The antibody Fv considered here covers a surface of the molybdopterin synthase sulfur carrier subunit from Teratosphaeriaceae that is formed mainly by two helical stretches, rich in acidic residues, and their adjoining loops. Every structure and binding outcome described is computed rather than measured.

Target sequence: MSAPKAPQGQFTLLYFASATSYTRKQHDFLPAPLPILELHDKLEKLYPGIVEKVLRSCAVTVNLDYVDLEEEASKGEKGLVIQPGDEVAIIPPSSSLPSAPLTRKSLSPPHLCVRSVDHDFIDQSLHVGAVK

Starting design: VH: QVQLVQSGAEVKKPGASVKVSCKASGYTSIIYDMHWVRQAPGQGLEWMGRIHPGYNIIKYAPRLQDRVTMTRDTSTSTVYMELSSLRSEDTAVYYCARYGSSLDNTSYWGQGTTVTVSS VL: DVVMTQSPLSLPVTLGQPASISCKSSQSVVDSNGKNSLNWFQQRPGQSPRRLIYEASNRASGVPDRFSGSGSGTDFTLKISRVEAEDVGVYYCMQAGSDHDTFGQGTRLEIK

Predicted complex (target, then binder):
């Protein structure tokens, strides 16, 4: 499904796979600006339970670029801010092997979360690969 | 309702350590930075550092970085600040705080924990 | 670290009159998103601080409109258009534009 153009002052949020199933939508339009680190809290308010059930294992892209959410957290208030007109995507893993390291060449365009032994709730679901 | 509840007052001798807890409720605590700020009697506010509980990302004030340790327990939504090698100048009220966000621009502060360092 | 300098440090004001507090930073507090990461906090006697102003000029929820912030870069001002009795306390500016937040020394507002 192609991404429709967001209304003035908003960004497009695209859902795929389990995120589509949980939200029952292929996209939302949400107000911008929005700090990337607040995206999960915004979605939890709209779709209760989504952080635990879906977003923990998902990657995030902004305008087709993967966002390293751990690096954004290290920037504090200087982190990435989603701007009006941006296209953001929630990318669930396409692999059933969360513990195995994945080469970037073996993935489709969105990265799968490169899993680690860290069981921290938000770290595991928000951390795409951990490799920067 | 967002609440930050801190551990109780402590009296310590010089050279000891103190560990203050801050339990968060009413919001998704692992997404937002928690700050530690102290205030000596009759003095202004001093920022001690921040922790991102979800990623365990920590920044310390340079003046304190050799003596302060911040940790968290995400299962209990609690953050901790430990200050070692206490001096009389460390006598203060210690606050945890969440600054506002774009979704909720209200700031939330704990009730404060009085730490008294005396010989 | 960024040094934040407030003036005056003591501000006696007659009820109903305006008050103005200056805050200057040793370097720009504009962040990588182009925003002035400058906050104003109020601490009433015996209470925890609360944020009045964020991003230099935005009032936090529940803050009366008699409070306003202005400025950019390194020079910032908090104004109270008509001081009320409950405004007694200490006011702090704080920058969050670097990895280490820093507070000004505080301005004690008193009713004369």
């Amino acid at each position: 499904m192609s991404a429709p153009k967001a209304p003035q002052g908003q960004f497009t949020l695209l859902y795929f796979a389990s995120a589509t199933s949980y939200t029952r939508k292929q996209h939302d339009f949400l107000p911008a600006p929005l700090p990337i680190l607040e995206l999960h809290d915004k979605l939890e308010k709209l779709y209760p339970g989504i952080v635990e059930k879906v977003l923990r294992s998902c990657a995030v892209t902004v305008n087709l670029d993967y966002v390293d959410l751990e690096e954004e957290a290290s920037k504090g208030e200087k982190g990435l801010v989603i701007q009006p007109g941006d296209e953001v995507a929630i990318i669930p893993p396409s692999s059933s092997l969360p513990s195995a390291p994945l080469t970037r060449k073996s993935l489709s365009p969105p990265h799968l979360c490169v899993r680690s032994v860290d069981h921290d709730f938000i770290d595991q679901s928000l951390h795409v690969g951990a490799v920067k | 309702q967002v609440q930050l509840v801190q551990s109780g007052a402590e009296v310590k001798k010089p050279g000891a350590s103190v560990k203050v807890s801050c339990k968060a409720s009413g919001y998704t605590s692992i997404i937002y930075d928690m700050h530690w700020v102290r205030q000596a009697p009759g003095q202004g506010l001093e920022w001690m550092g921040r922790i991102h509980p979800g990623y365990n990302i920590i920044k310390y004030a340079p003046r304190l970085q050799d003596r302060v340790t911040m940790t968290r327990d995400t299962s209990t939504s609690t953050v901790y600040m430990e200050l070692s090698s206490l001096r009389s100048e460390d006598t203060a009220v210690y606050y945890c705080a969440r600054y506002g966000s774009s979704l909720d621009n209200t700031s939330y502060w704990g009730q404060g924990t009085t730490v008294t360092v005396s010989s | 670290d960024v040094v934040m300098t407030q003036s005056p440090l003591s501000l006696p004001v007659t009820l109903g009159q305006p008050a103005s507090i200056s805050c200057k930073s040793s370097q720009s507090v504009v962040d990588s998103n182009g925003k002035n990461s400058l906050n104003w906090f109020q601490q009433r006697p015996g209470q925890s601080p609360r944020r009045l102003i964020y991003e230099a000029s935005n009032r936090a929820s529940g803050v009366p409109d008699r409070f306003s912030g202005s400025g950019s870069g390194t020079d910032f001002t908090l104004k109270i258009s008509r001081v009320e009795a409950e405004d007694v306390g200490v006011y702090y500016c704080m920058q969050a534009g670097s990895d280490h937040d820093t507070f000004g020394q505080g301005t004690r507002l008193e009713i004369k």

Binder residues carry the prefix H: (heavy chain) or L: (light chain) and are numbered sequentially along each chain; target residues have no prefix. Each variant is made from, and compared with, the best design so far, termed the reference.

When L:Asn33→Ser is applied, predicted contact with the target weakens. The CDR-L1 asparagine hydrogen-bonds to the Gly79 backbone and rests against Val81. Serine may be too short to do the same, although the variant cannot be placed reliably.

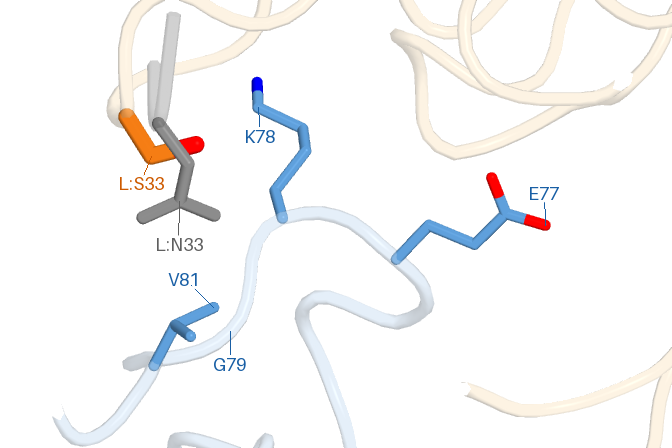
L:Asn33→Ser near Gly79 and Val81, with the old side chain gray, the new one orange and target residues blue. The close-ups each come from a single predicted structure, whose polar contacts are dashed; the text follows the consensus of the predictions, so the two can differ.

The predicted effect of H:Tyr55→Pro + H:Leu103→Tyr is much weaker binding. In the reference, H:Tyr55 of CDR-H2 lies across Leu69, Glu70 and Ala73, while H:Leu103 of CDR-H3 meets Leu34, Asp41 and Lys42 and bonds through its backbone to Glu38. Both helical patches are potentially disturbed, and no dependable complex emerges.

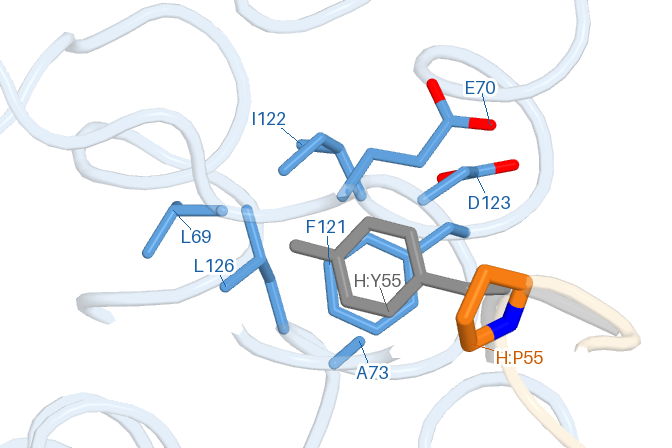
H:Tyr55→Pro with Leu69, Glu70 and Ala73.

Once L:Ser37→Tyr is introduced, the Fv is predicted to bind more tightly. This CDR-L1 serine has no consistent partner, whereas tyrosine reaches the loop residues Glu77 and Lys78. The pose shifts and L:Ser32 and L:Asn33 lose their hydrogen bonds to the target backbone, but the new packing apparently outweighs that cost. This variant becomes the reference.

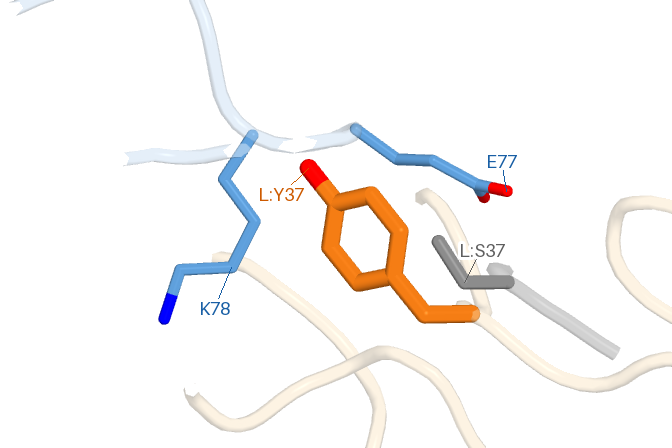
L:Ser37→Tyr with Glu77 and Lys78.

With H:Tyr32→Gly + H:Ser101→Gly in place, modelled engagement is far worse than for the reference. H:Tyr32 of CDR-H1 leans on Glu38 and hydrogen-bonds to Asp41, while H:Ser101 of CDR-H3 only grazes Glu38. Losing the ring is the likelier cause, but the pose is uncertain and the glycines could also loosen both loops.

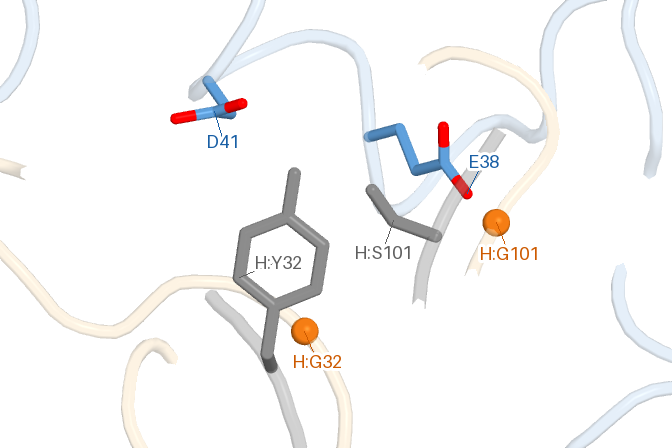
H:Tyr32→Gly + H:Ser101→Gly with Glu38 and Asp41.

If H:Tyr55→Asp + H:Ser101→Asn is introduced, binding is expected to weaken sharply. No trustworthy pose results. Aspartate removes the ring and would bring a negative charge near Glu70, although the asparagine beside Glu38 may also contribute.

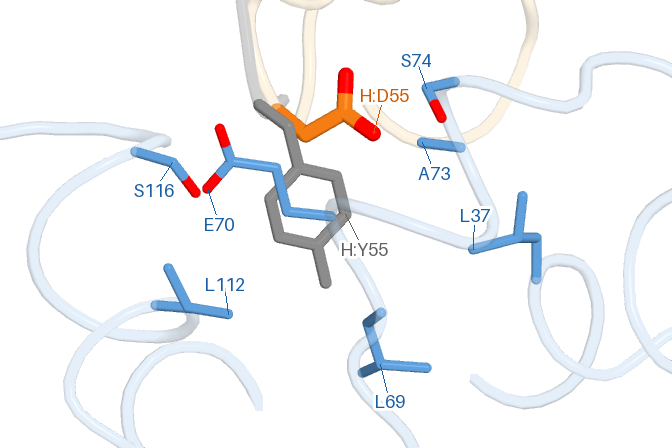
H:Tyr55→Asp overlaid on the reference pose, near Leu69, Glu70 and Ala73.

With H:Asp33→Asn + H:Arg50→His installed, the Fv is predicted to prove a far inferior binder. H:Asp33 of CDR-H1 merely brushes Gly76, but H:Arg50 of CDR-H2 hydrogen-bonds to the Ser74 backbone. Histidine may lack the necessary reach, though the poorly defined complex leaves the two effects unresolved.

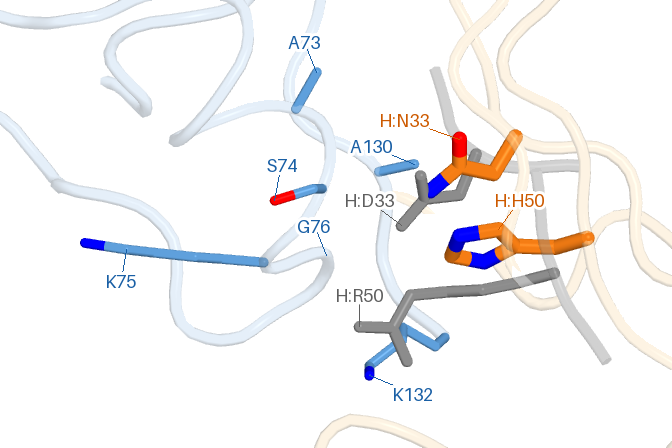
H:Asp33→Asn + H:Arg50→His with Ala73, Ser74, Lys75 and Gly76.

When H:Arg50→Pro + H:Leu103→Tyr is applied, computed contact with the target weakens greatly. Proline cannot donate the bond to Ser74, and tyrosine may be too bulky where leucine fits against Asp41 and Lys42. Neither mutation is isolated, and the Fv finds no convincing placement.

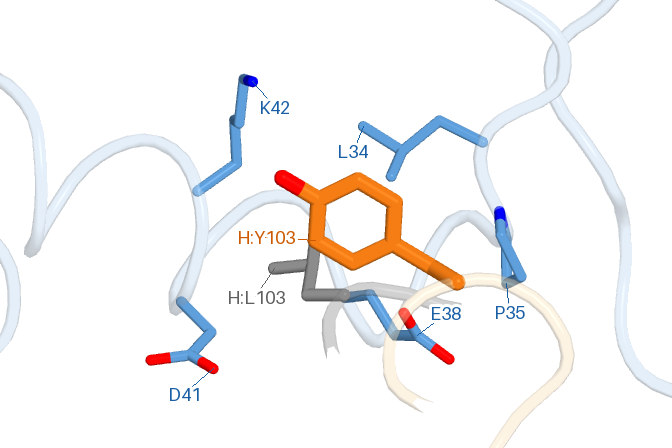
H:Leu103→Tyr overlaid on the reference pose, near Glu38, Asp41 and Lys42.

The expected effect of H:Tyr55→Arg is that binding gets much weaker. Arginine could in principle pair with Glu70, yet the pose becomes unreliable. This single mutation suggests that the patch from Leu69 to Ala73 needs ring packing more than a complementary charge.

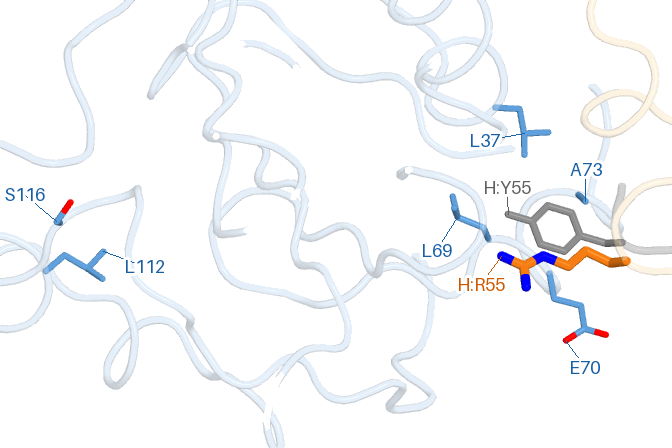
H:Tyr55→Arg with Leu69, Glu70 and Ala73.

Once H:Tyr55→Phe is introduced, the modelled Fv binds about as tightly as before. Despite a shift in pose, phenylalanine still covers Leu69, Glu70 and Ala73, so the hydroxyl appears dispensable. The reference retains tyrosine.

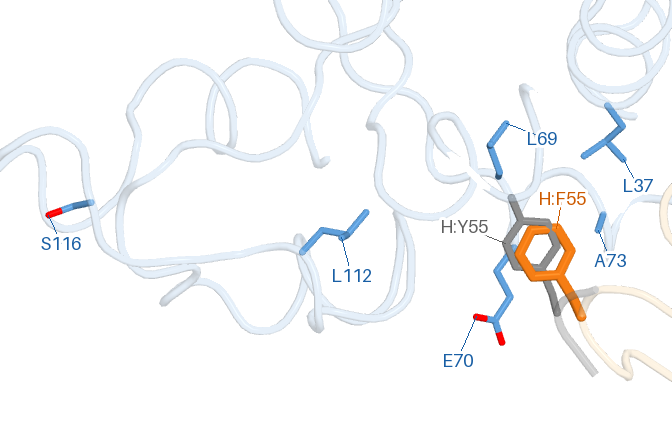
H:Tyr55→Phe with Leu69, Glu70 and Ala73.

With H:Tyr55→Ile in place, predicted engagement falls far below that of the reference. The contacts with Leu69, Glu70 and Ala73 can no longer be assigned with confidence. Hydrophobicity alone seems insufficient, perhaps because a short, branched side chain cannot span the helix as a flat ring does.

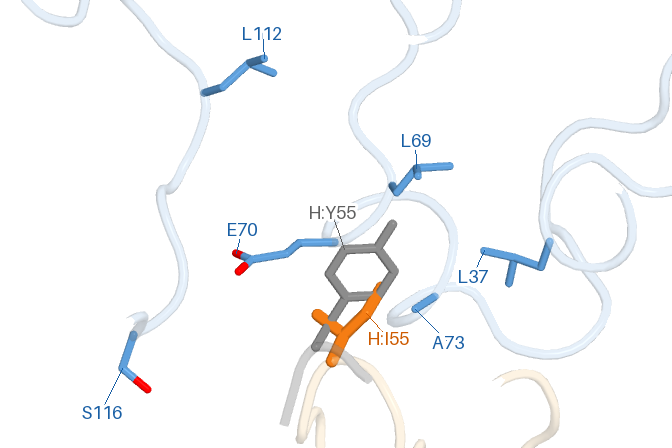
H:Tyr55→Ile with Leu69, Glu70 and Ala73.

If H:Ser102→Tyr + L:Tyr37→Phe is introduced, binding is expected to improve. In CDR-H3, H:Tyr102 gives up the serine's side-chain hydrogen bond to Glu38, keeps the backbone one, and extends its packing from Pro35 to Pro33. L:Phe37 remains against Glu77 and Lys78. As the pose adjusts, H:Leu103 gains packing against Glu38 and L:Lys35 bonds to the Glu77 backbone. Aromatic rings pack well against proline, which plausibly explains the gain, and both mutations are carried forward.

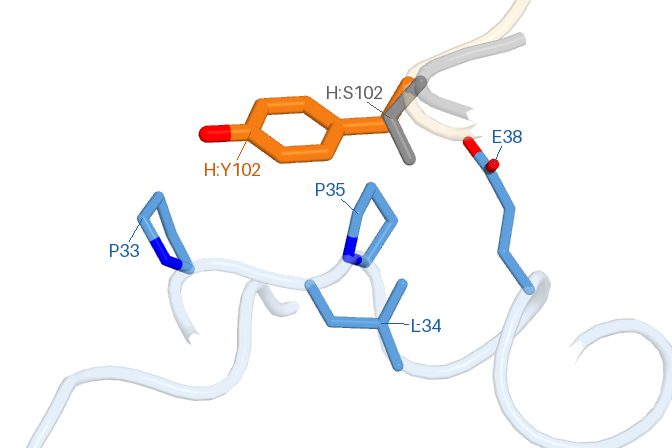
H:Ser102→Tyr with Pro33, Leu34, Pro35 and Glu38.

With L:Gly97→Phe installed, the Fv is predicted to prove a roughly equivalent binder. This CDR-L3 position keeps its backbone bond to Lys78 and now also packs against it, while H:Tyr55 and H:Tyr102 gain contacts. However, H:Arg50 loses its bond to Ser74 and L:Ala96 leaves Glu77. These changes may cancel, and glycine is retained.

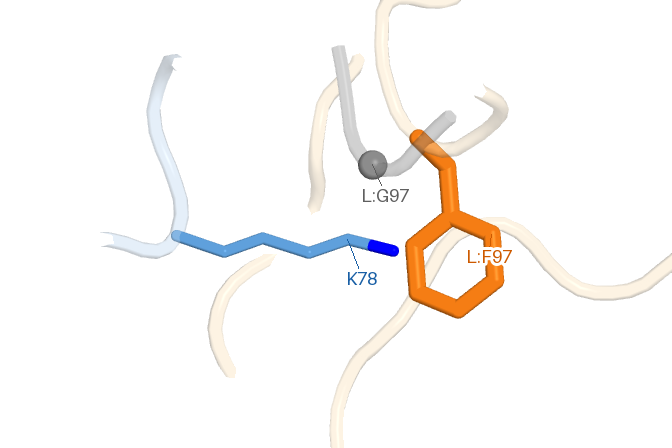
L:Gly97→Phe with Lys78.

When H:Ile57→Val + L:Phe37→Tyr is applied, modelled contact with the target strengthens. The smaller CDR-H2 residue releases Glu70 but stays against Ala73 and Ser74, and the restored tyrosine keeps Glu77 and Lys78. H:Arg50 gains a bond to the Ala73 backbone and H:Lys59 meets Ser74, suggesting a closer fit of CDR-H2. Neither mutation can be credited alone, and both enter the reference.

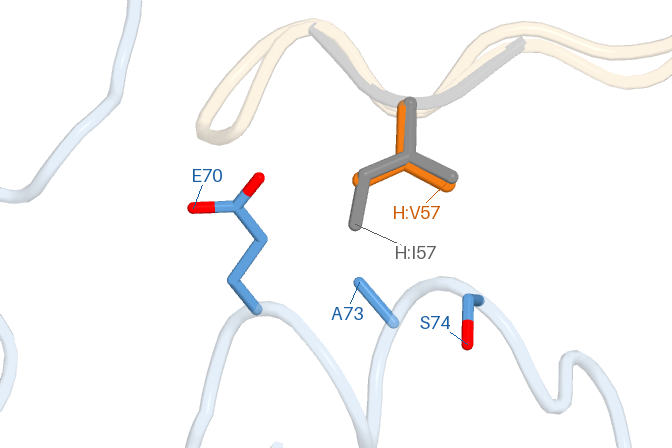
H:Ile57→Val near Glu70, Ala73 and Ser74, with the reference overlaid on the variant's pose.

The computed effect of H:Arg50→Leu + H:Tyr102→Arg is far weaker binding. Leucine forfeits the hydrogen bonds to the Ala73 and Ser74 backbone, whereas H:Arg102 preserves the tyrosine's contacts and adds a bond to the Pro33 backbone. In the altered pose, H:Lys59 bonds to Ser74 but L:Lys35 loses its bond to Glu77. The contacts point to H:Arg50 as the costlier loss, without proving it.

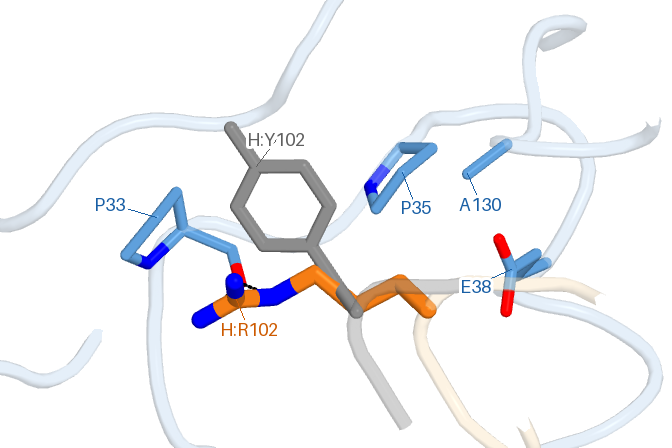
H:Tyr102→Arg with Pro33, Pro35 and Glu38.

Once H:Tyr55→Asn + L:Gly97→Leu is introduced, the Fv is predicted to become a much weaker binder. Its position on the target is unresolved. Since the L:Gly97 site beside Lys78 tolerates phenylalanine, removal of the ring from Leu69, Glu70 and Ala73 is the more probable cause.

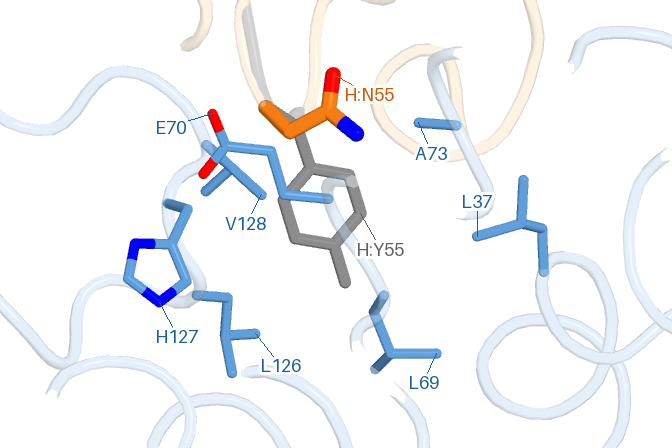
H:Tyr55→Asn overlaid on the reference pose, near Leu69, Glu70 and Ala73.

With H:Ile31→Ser in place, computed engagement is better than for the reference. The CDR-H1 isoleucine presses against His40 and Asp41, whereas serine only skims these residues and Leu37. The pose moves, and H:Thr28 gains packing against Asp41. A small polar residue may let the loop settle on this charged surface, though the contacts explain the gain only partly. The mutation is kept.

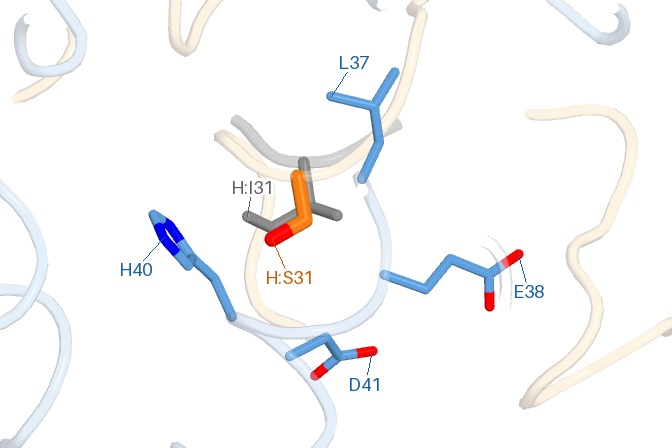
H:Ile31→Ser with Leu37, Glu38, His40 and Asp41.

If H:Tyr55→Lys + H:Tyr102→Phe is introduced, binding is expected to weaken severely. No credible pose is obtained. Phenylalanine lacks the hydroxyl with which H:Tyr102 now bonds to the Pro33 backbone, while lysine removes the ring from Leu69, Glu70 and Ala73. By analogy with H:Tyr55→Arg, the latter loss may suffice.

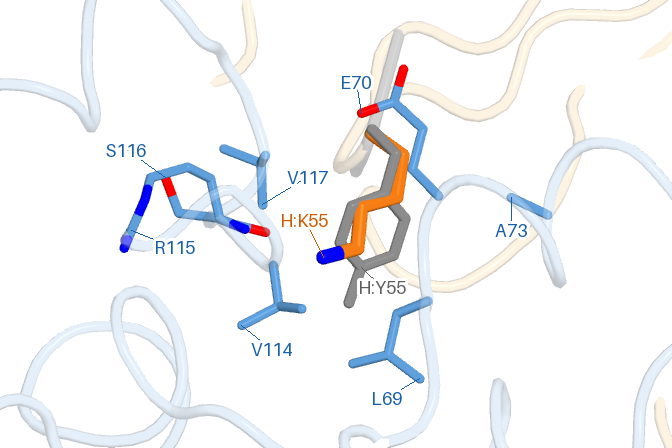
H:Tyr55→Lys overlaid on the reference pose, near Leu69, Glu70 and Ala73.

The best design overall carries H:Ile31→Ser + H:Ile57→Val + H:Ser102→Tyr + L:Ser37→Tyr. Its interface is modelled with confidence, and it is predicted to bind far better than the starting design.

Final design: VH: QVQLVQSGAEVKKPGASVKVSCKASGYTSISYDMHWVRQAPGQGLEWMGRIHPGYNVIKYAPRLQDRVTMTRDTSTSTVYMELSSLRSEDTAVYYCARYGSYLDNTSYWGQGTTVTVSS VL: DVVMTQSPLSLPVTLGQPASISCKSSQSVVDSNGKNYLNWFQQRPGQSPRRLIYEASNRASGVPDRFSGSGSGTDFTLKISRVEAEDVGVYYCMQAGSDHDTFGQGTRLEIK

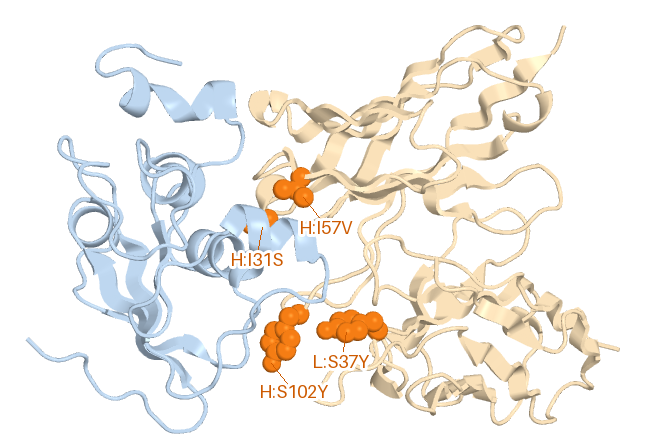
The final complex, with the target pale blue, the binder pale orange and side chains that differ from the start shown as orange spheres.

Taken together, the predictions favor aromatic side chains at three sites: tyrosine or phenylalanine at H:55 across Leu69, Glu70 and Ala73, a ring at L:37 against Glu77 and Lys78, and probably tyrosine at H:102 beside Pro33 and Pro35. They also favor keeping H:Tyr32 and H:Leu103 around Glu38 and Asp41, and H:Arg50 as a long hydrogen-bond donor to the Ser74 backbone, although this evidence comes only from paired mutations. Smaller side chains suit H:31 (serine) and possibly H:57 (valine), while added bulk at L:97 brings no net benefit. Shortening L:Asn33 is disfavored while it contacts Gly79 and Val81. The change most clearly to avoid is a non-aromatic residue at H:55, since every variant carrying one, whether charged, polar or aliphatic, is predicted to bind far more weakly.